The binder covers a mostly β-sheet surface of a DUF3224 domain-containing protein from Chloroflexota, where hydrophobic patches alternate with small polar side chains and an acidic, glycine-rich loop lies alongside. It is a 72-residue minibinder with an N-terminal tail and three helices. All structures and binding changes here come from computation, and none was checked by experiment.

Target: MTTTKVVPKAVALVGTAEAFTSTAPDIDGDGTADESTCFTVELIDTDTNEVLGDATDCLSNITGDGDGLKIIGKTTFNFPEGQIVTRSETTVQPLLFGQNGFTHSTTAAPPLNGGSNILSATGDFAGATGSGTARLSGLVDMSQLGEEGILRCDYLFLIDL

Starting binder: QPKKEYGPLTFEEIFEAVYENFNYDPSKYKSEDEQYEKRLEYLKKKYEESGSPDDELQYLAIERHYEKRRRQ

Here is the predicted structure of the unmutated complex.
Amino acid sequence: MTTTKVVPKAVALVGTAEAFTSTAPDIDGDGTADESTCFTVELIDTDTNEVLGDATDCLSNITGDGDGLKIIGKTTFNFPEGQIVTRSETTVQPLLFGQNGFTHSTTAAPPLNGGSNILSATGDFAGATGSGTARLSGLVDMSQLGEEGILRCDYLFLIDL
Amino acid sequence: QPKKEYGPLTFEEIFEAVYENFNYDPSKYKSEDEQYEKRLEYLKKKYEESGSPDDELQYLAIERHYEKRRRQ
């Protein structure tokens, strides 16, 4: 008998847009270290505005094919109840024209041929390593990027343990 | 459209490059409400046709934001 628990979260990722380049561990799973662009954000509960923790997201393998950008991402999420490290295929697409809101949407999910995208999990998420999935989708607010250097992503996050 | 591969990009470069790779002209719409509504109509149809949990999540996330925006 398999016990599956879906954990929904409404979380904003907020941080400076100053990214750093890293030769990160094998982000795309091909056995070779990848050059990536990484950034660190705070995790904020969008219902309470409480800071929950932080995350580091590393992006590589960027392609475009007429349906937006596809990006392989490795993300370490440090939530109060535990850590989740994921590897996801991320799609970025336009949403709004203009500068006063969320101009882009993103969806990060297990790659098409992958089952689990949870590389490690601790705390309340323990046991999901290799078997669970983490999916997120939401909107990117770039309105403060140019002047204040701030990127905000408001996500719905579904963790299937 | 032809597939294009990129080296490492900054965030600003990523979000600007998306327009090179997406056949969408939002200037056809008069307002942000109309842009949300057109995007949501497309996403709902996509989810209904695919049954994909990824498509469902995308629809729900954008709908949630649109509903919150309208309540202000």
């Amino acid at each position: 008998m398999t016990t599956t628990k879906v954990v929904p979260k409404a979380v904003a990722l907020v941080g400076t847009a100053e990214a750093f380049t890293s030769t990160a561990p094998d982000i795309d799973g091909d056995g070779t270290a990848d050059e990536s662009t990484c950034f660190t954000v705070e995790l904020i509960d969008t219902d309470t505005n409480e800071v929950l923790g932080d995350a580091t997201d590393c992006l590589s393998n960027i392609t475009g094919d007429g349906d937006g950008l596809k990006i392989i991402g490795k993300t370490t999420f440090n939530f109060p109840e535990g850590q989740i490290v994921t590897r996801s295929e991320t799609t970025v697409q336009p949403l709004l024209f203009g500068q006063n809101g969320f101009t882009h949407s993103t969806t990060a999910a297990p790659p098409l041929n992958g089952g689990s995208n949870i590389l490690s999990a601790t705390g309340d998420f323990a046991g999901a390593t290799g078997s669970g999935t983490a999916r997120l989708s939401g909107l990117v607010d770039m309105s403060q990027l140019g002047e204040e250097g701030i990127l905000r992503c408001d996500y719905l996050f579904l963790i299937d343990l | 459209q032809p597939k294009k591969e990129y080296g490492p990009l900054t965030f600003e470069e990523i979000f600007e490059a998306v327009y090179e790779n997406f056949n969408y002209d939002p200037s056809k719409y008069k307002s942000e409400d109309e842009q949300y509504e057109k995007r949501l109509e497309y996403l709902k149809k996509k989810y209904e046709e695919s049954g994909s949990p990824d498509d469902e999540l995308q629809y729900l996330a954008i709908e949630r934001h649109y509903e919150k925006r309208r309540r202000q």

Substitutions always refer to the binder. Each variant is built on and compared with the current lead, initially the starting design.

F11E with L57N leaves predicted affinity about the same. In helix 1, E11 still reaches target F39 and L151. In helix 3, N57 gives up packing against target R135, L136 and L158 but hydrogen-bonds to the backbone of target L156, which may compensate. Neither is kept.

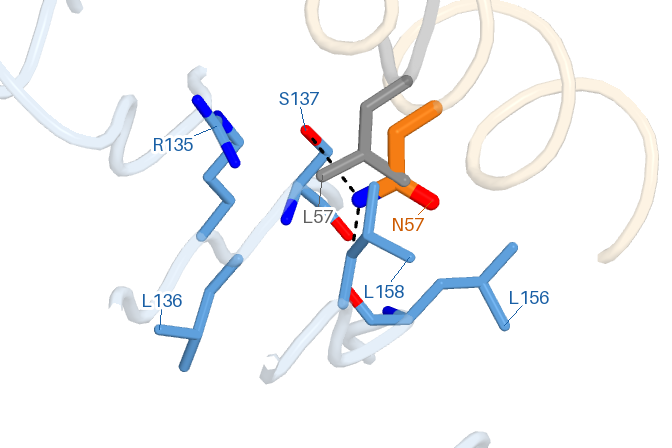
L57N, with the old side chain gray, the new one orange, and target R135, L136, S137, L156 and L158 blue. Dashes in these pictures mark polar contacts in a single prediction; the text counts only contacts that most of the models share.

F11Q, Q35M and L57F together are predicted to bind worse. Q11 and F57 retain most or all of their neighbors, while M35 in helix 2 trades a hydrogen bond to the target F97 backbone for nonpolar contact. That trade or the bulk of F57 could be responsible.

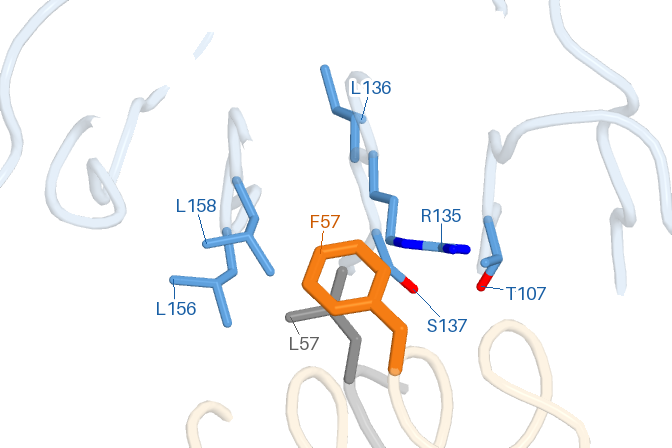
L57F beside target R135, S137, L156 and L158.

The pair N21D and H65D is disfavored by the calculation. N21, at the end of helix 1, makes backbone hydrogen bonds with target loop residues G66 to G68. D21 still bonds to this loop but brings negative charge near target D65. In helix 3, binder D65 loses the histidine's contact with target D154. Repulsion is plausible at both sites.

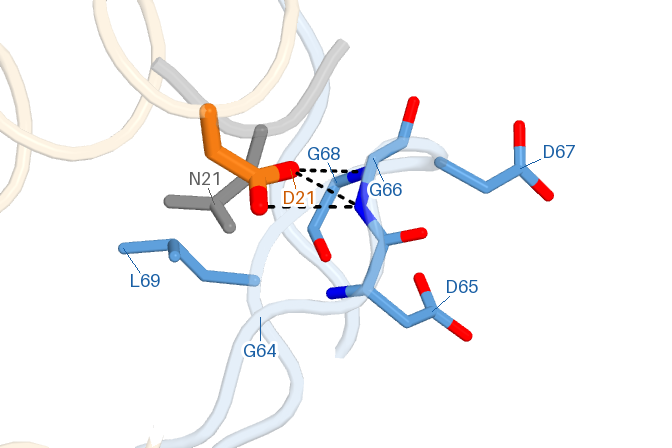
N21D at the target loop from G64 to L69.

With V18S and H65N, predicted affinity increases. The smaller S18 in helix 1 keeps target L69 and V92 but leaves Q93, P94 and H104, while nearby binder I14 gains contact with target L69 and I71. N65 retains the histidine's neighbors and adds a hydrogen bond to the target D154 backbone. Better seating of helix 1, the new bond, or both may explain the gain. This becomes the current lead.

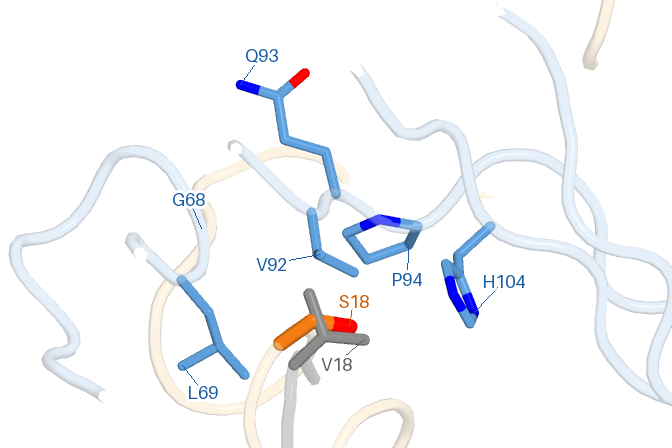
V18S among target L69, V92, Q93, P94 and H104.

I14G plus N21E gives a predicted loss. Glycine removes the side chain that rests against target L69 and I71, and it generally destabilizes helices. E21 stays bonded to the target loop but adds an acid to an acidic region, so either substitution could hurt.

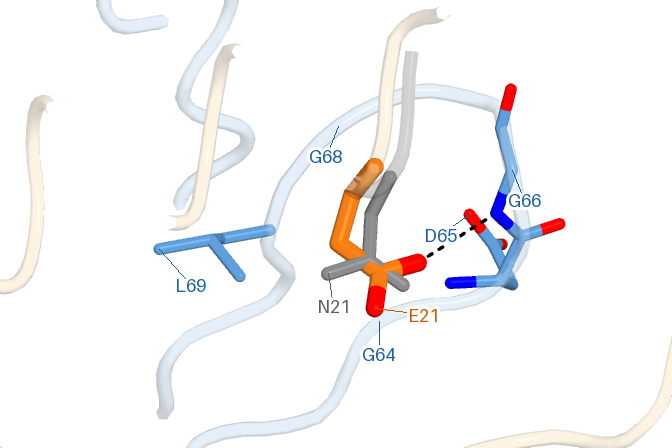
N21E near target G64, D65, G66, G68 and L69.

Combining Y6N, S18I and N21Q brings a large predicted loss. In the tail, N6 loses the tyrosine's packing and backbone pairing with target I62, and binder K4 lets go of target G64. I18 exchanges target V92 for F102, while Q21 only grazes the loop that N21 holds. Neighboring anchors seem to fail together.

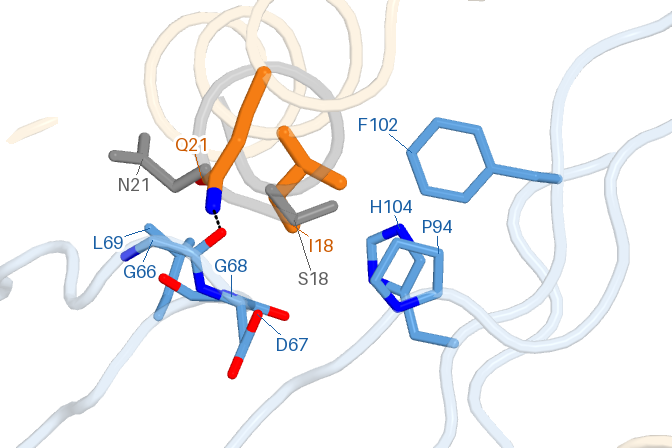
N21Q and S18I near target G66, G68, L69 and F102, with the old binder laid onto the new pose.

Q58H is favored by the calculation. The glutamine in helix 3 only brushes the sheet, whereas histidine sits against target S105 and hydrogen-bonds to both S105 and T107. A rigid ring with polar nitrogens appears to suit this hydroxyl-bearing patch. H58 joins the current lead.

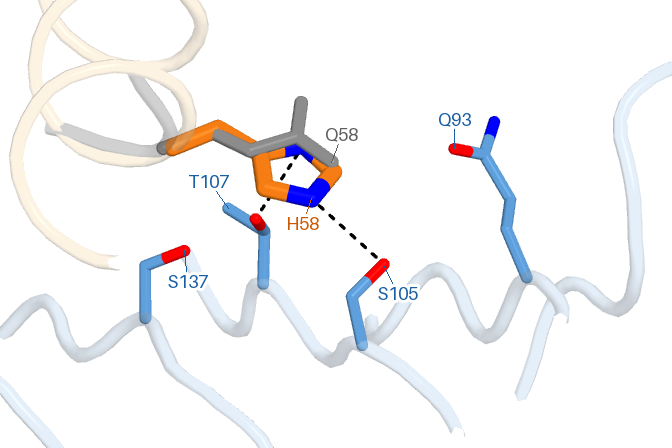
Q58H facing target Q93, S105, T107 and S137.

For E5N with R39E, predicted affinity decreases sharply. Tail position 5 hardly engages the target either way. R39 in helix 2, however, hydrogen-bonds to target Q93, S105 and the P94 backbone, and E39 replaces these with a bond to the L96 backbone. Losing that network is the likelier cause.

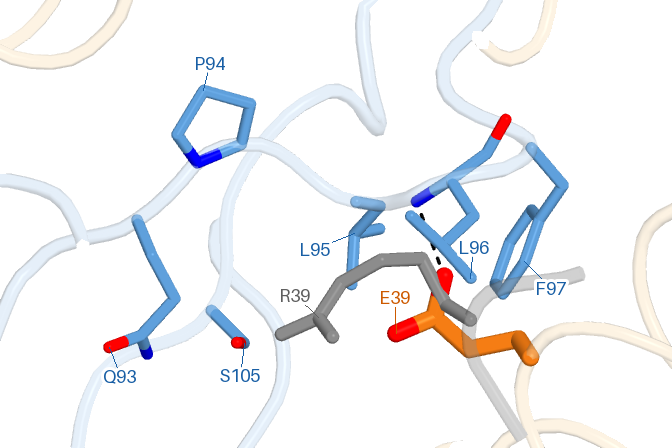
R39E among target Q93, P94, L95, L96 and S105.

The variant carrying E5M, L9H and P26K is predicted to bind much worse. The tail slips in register: M5 and K3 take over the backbone bonds that Y6 and K4 make with target I62 and G64. H9 loses the leucine's contact with target I62, and K26, in the loop after helix 1, loses target P94. The slip may matter, but no substitution is isolated.

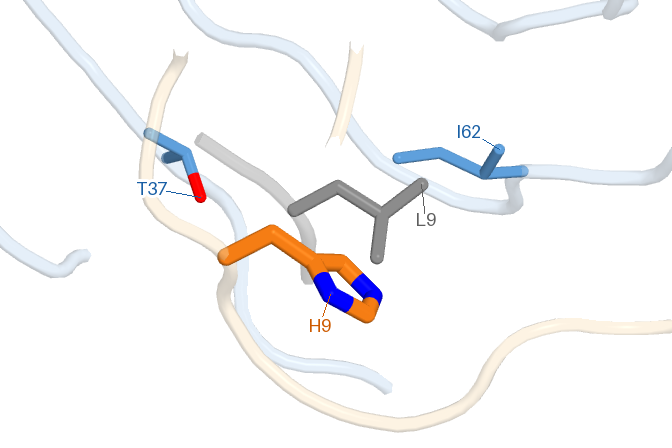
L9H beside target T37 and I62.

On its own, I62F is strongly disfavored by the calculation. This helix 3 isoleucine fits among target L95, S105 and G138, while phenylalanine contacts L139 instead. The ring is probably the wrong size or shape for the original niche.

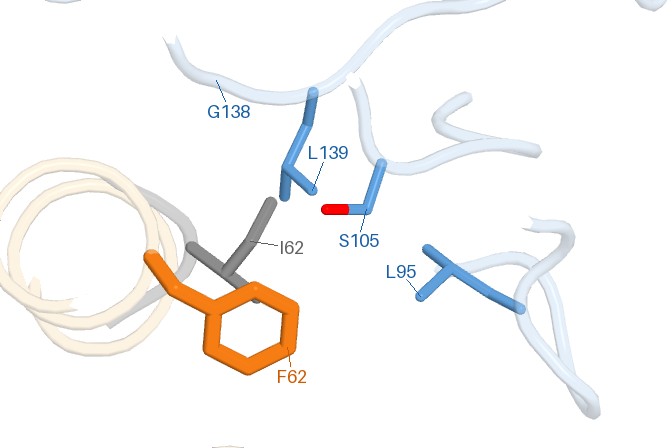
Binder I62F with target L95, S105, G138 and L139.

Q35L together with H58G produces a large predicted loss. L35 keeps target L96 but loses the hydrogen bonds to F97 and N100, and G58 loses those to target S105 and T107. Given the earlier result for Q58H, removing the histidine likely contributes.

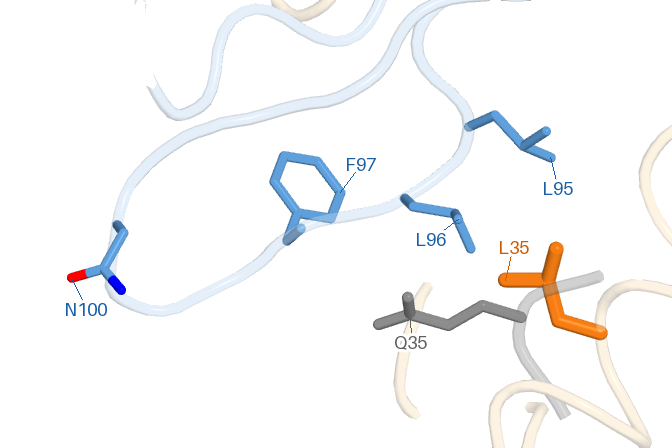
Q35L near target L95, L96, F97 and N100.

D54N makes no clear difference to predicted binding and is not kept. This residue, early in helix 3, stays against target A109, and its salt bridge with target R135 becomes a hydrogen bond. A neutral polar partner apparently suffices.

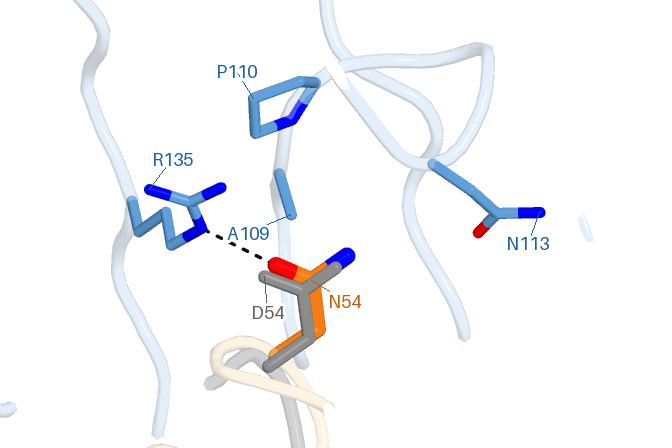
D54N beside target A109 and R135.

When N21D is paired with F22Y, predicted affinity decreases. Y22, just past helix 1, keeps target D67, Q93 and P94 but loses G68. D21 again sits close to target D65, which strengthens the suspicion that repulsion outweighs its hydrogen bonds.

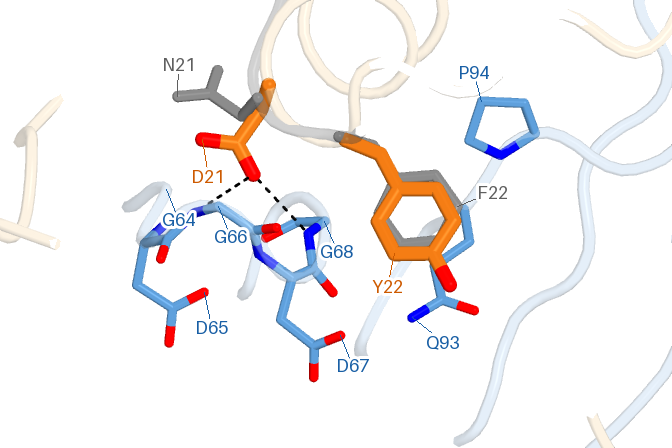
N21D and F22Y with target G64 to G68, Q93 and P94.

I14L, L57V and A61S come out about even in the calculation. L14 adds target V92, and S61 in helix 3 adds hydrogen bonds to target S137 and the G138 backbone. V57 abandons the leucine's neighbors for target L158. Gains and losses may cancel, and the current lead stands.

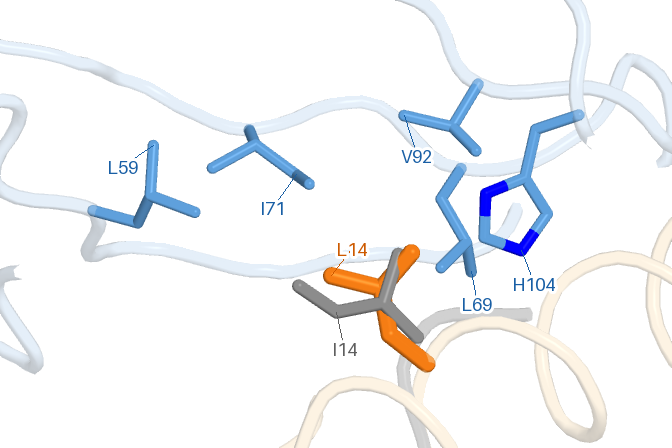
I14L among target L69, I71 and V92.

The combination of F11L, F22W and R39H is predicted to bind better. L11 keeps target F39, L145 and L151, and W22 presents a larger ring to the same target residues as before, D67, G68, Q93 and P94. H39 loses target Q93 but preserves the bonds to S105 and the P94 backbone that glutamate lacks. Binder N23 also gains a bond to target D67. The contacts do not single out a cause, and all three substitutions enter the current lead.

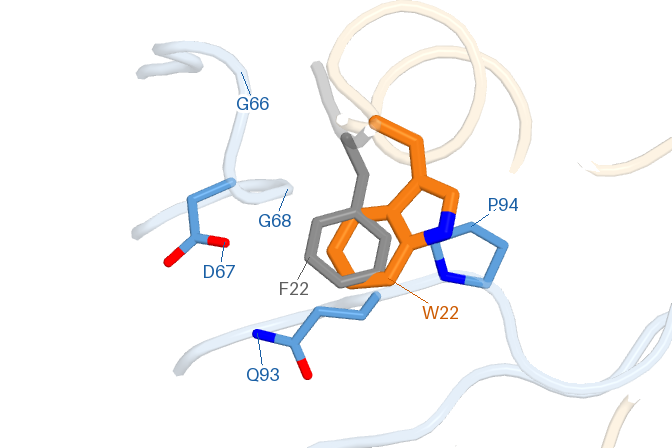
F22W against target D67, G68, Q93 and P94.

Y6V results in a predicted loss. Valine merely skims target E35, giving up the tyrosine's packing and backbone pairing with target I62, and the bond from binder K4 to target G64 disappears too. As in the Y6N variant, the aromatic side chain seems to help hold the tail's backbone in place.

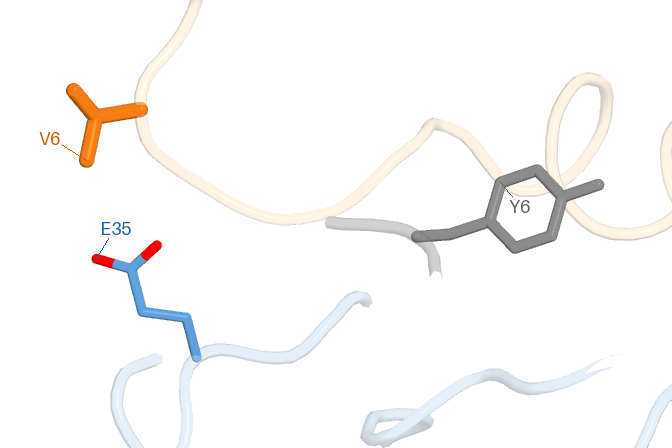
Y6V near target E35, with the old binder laid onto the new pose.

With T10S, N21A and E32I, predicted affinity is essentially unchanged, and none is retained. Position 10 remains peripheral, and I32 in helix 2 moves from target L96 to N100. A21 keeps the backbone bonds to target G66 through G68, suggesting that these matter more than the asparagine side chain.

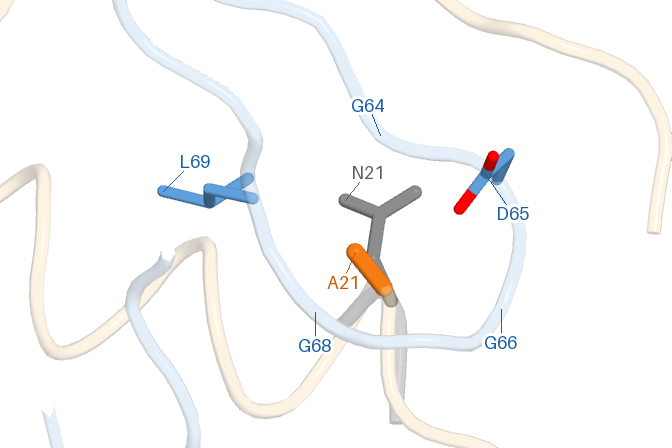
N21A beside target G64, G66, G68 and L69.

L9K with L60F is disfavored by the calculation. K9 preserves its backbone bond to target T37 but loses hydrophobic contact with target I62, while F60 in helix 3 makes fuller contact with target L156. The lost tail packing may outweigh that addition.

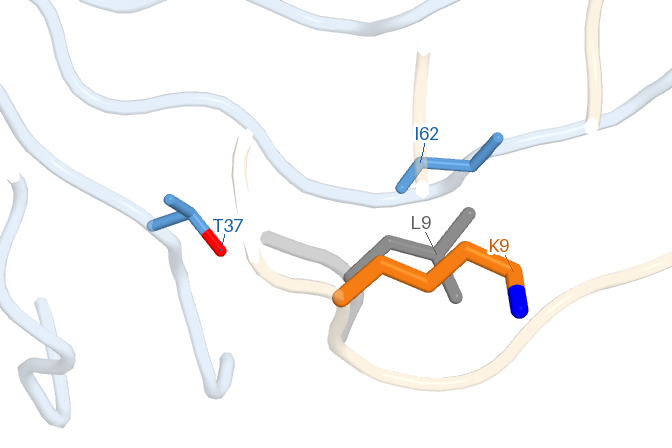
L9K next to target T37 and I62.

E12M and Q35R leave predicted binding about level and are not adopted. M12 in helix 1 shifts from target L145 to F102 and M142. R35 still lies against target L96 and F97 without the glutamine's hydrogen bonds, so those bonds may be dispensable, and their loss need not explain the Q35M and Q35L variants.

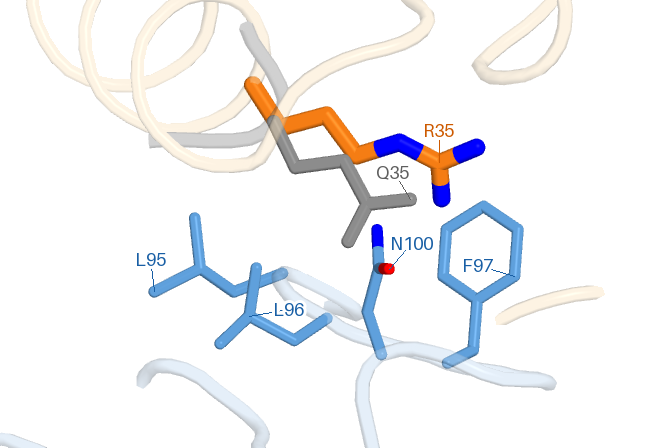
Q35R with target L95, L96, F97 and N100.

The best design overall carries F11L, V18S, F22W, R39H, Q58H and H65N. It is predicted to bind much better than the start, with a confidently modelled interface.

Final binder: QPKKEYGPLTLEEIFEASYENWNYDPSKYKSEDEQYEKHLEYLKKKYEESGSPDDELHYLAIERNYEKRRRQ

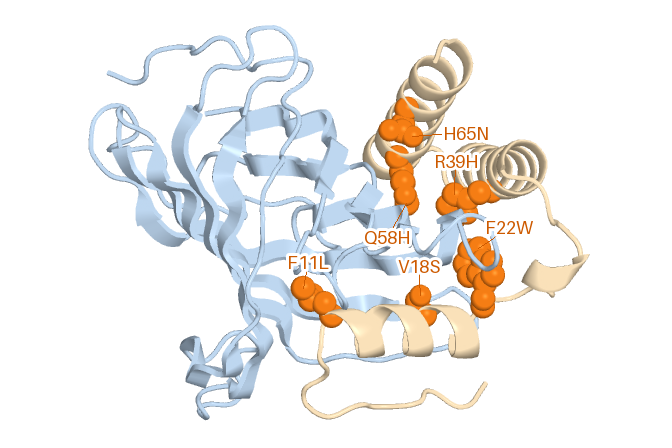
The final complex, with the target pale blue, the binder pale orange and the side chains that differ from the start as orange spheres.

Along the tail and helix 1, the predictions favor backbone pairing supported by hydrophobic side chains. That means binder Y6 and L9 on target I62, an aliphatic residue at 14 against target L69 and I71, and an aromatic at 22 beside target P94. A small residue at 18 fits this arrangement, as does asparagine or alanine at 21, where the backbone grips the target loop.

On helices 2 and 3, they favor hydrogen-bonding side chains: histidine at 58 by target S105 and T107, the only gain traced to a single substitution, histidine or arginine at 39 toward target S105 and P94, and asparagine at 65 by target D154. Binder positions 11, 12, 32, 54 and 57 tolerate some variation. The predictions argue against phenylalanine in place of binder I62 and against shrinking Y6. With less certainty, since these came in combinations, they also disfavor acids at 21, 39 and 65, glycine at 14 and 58, and polar replacements for L9.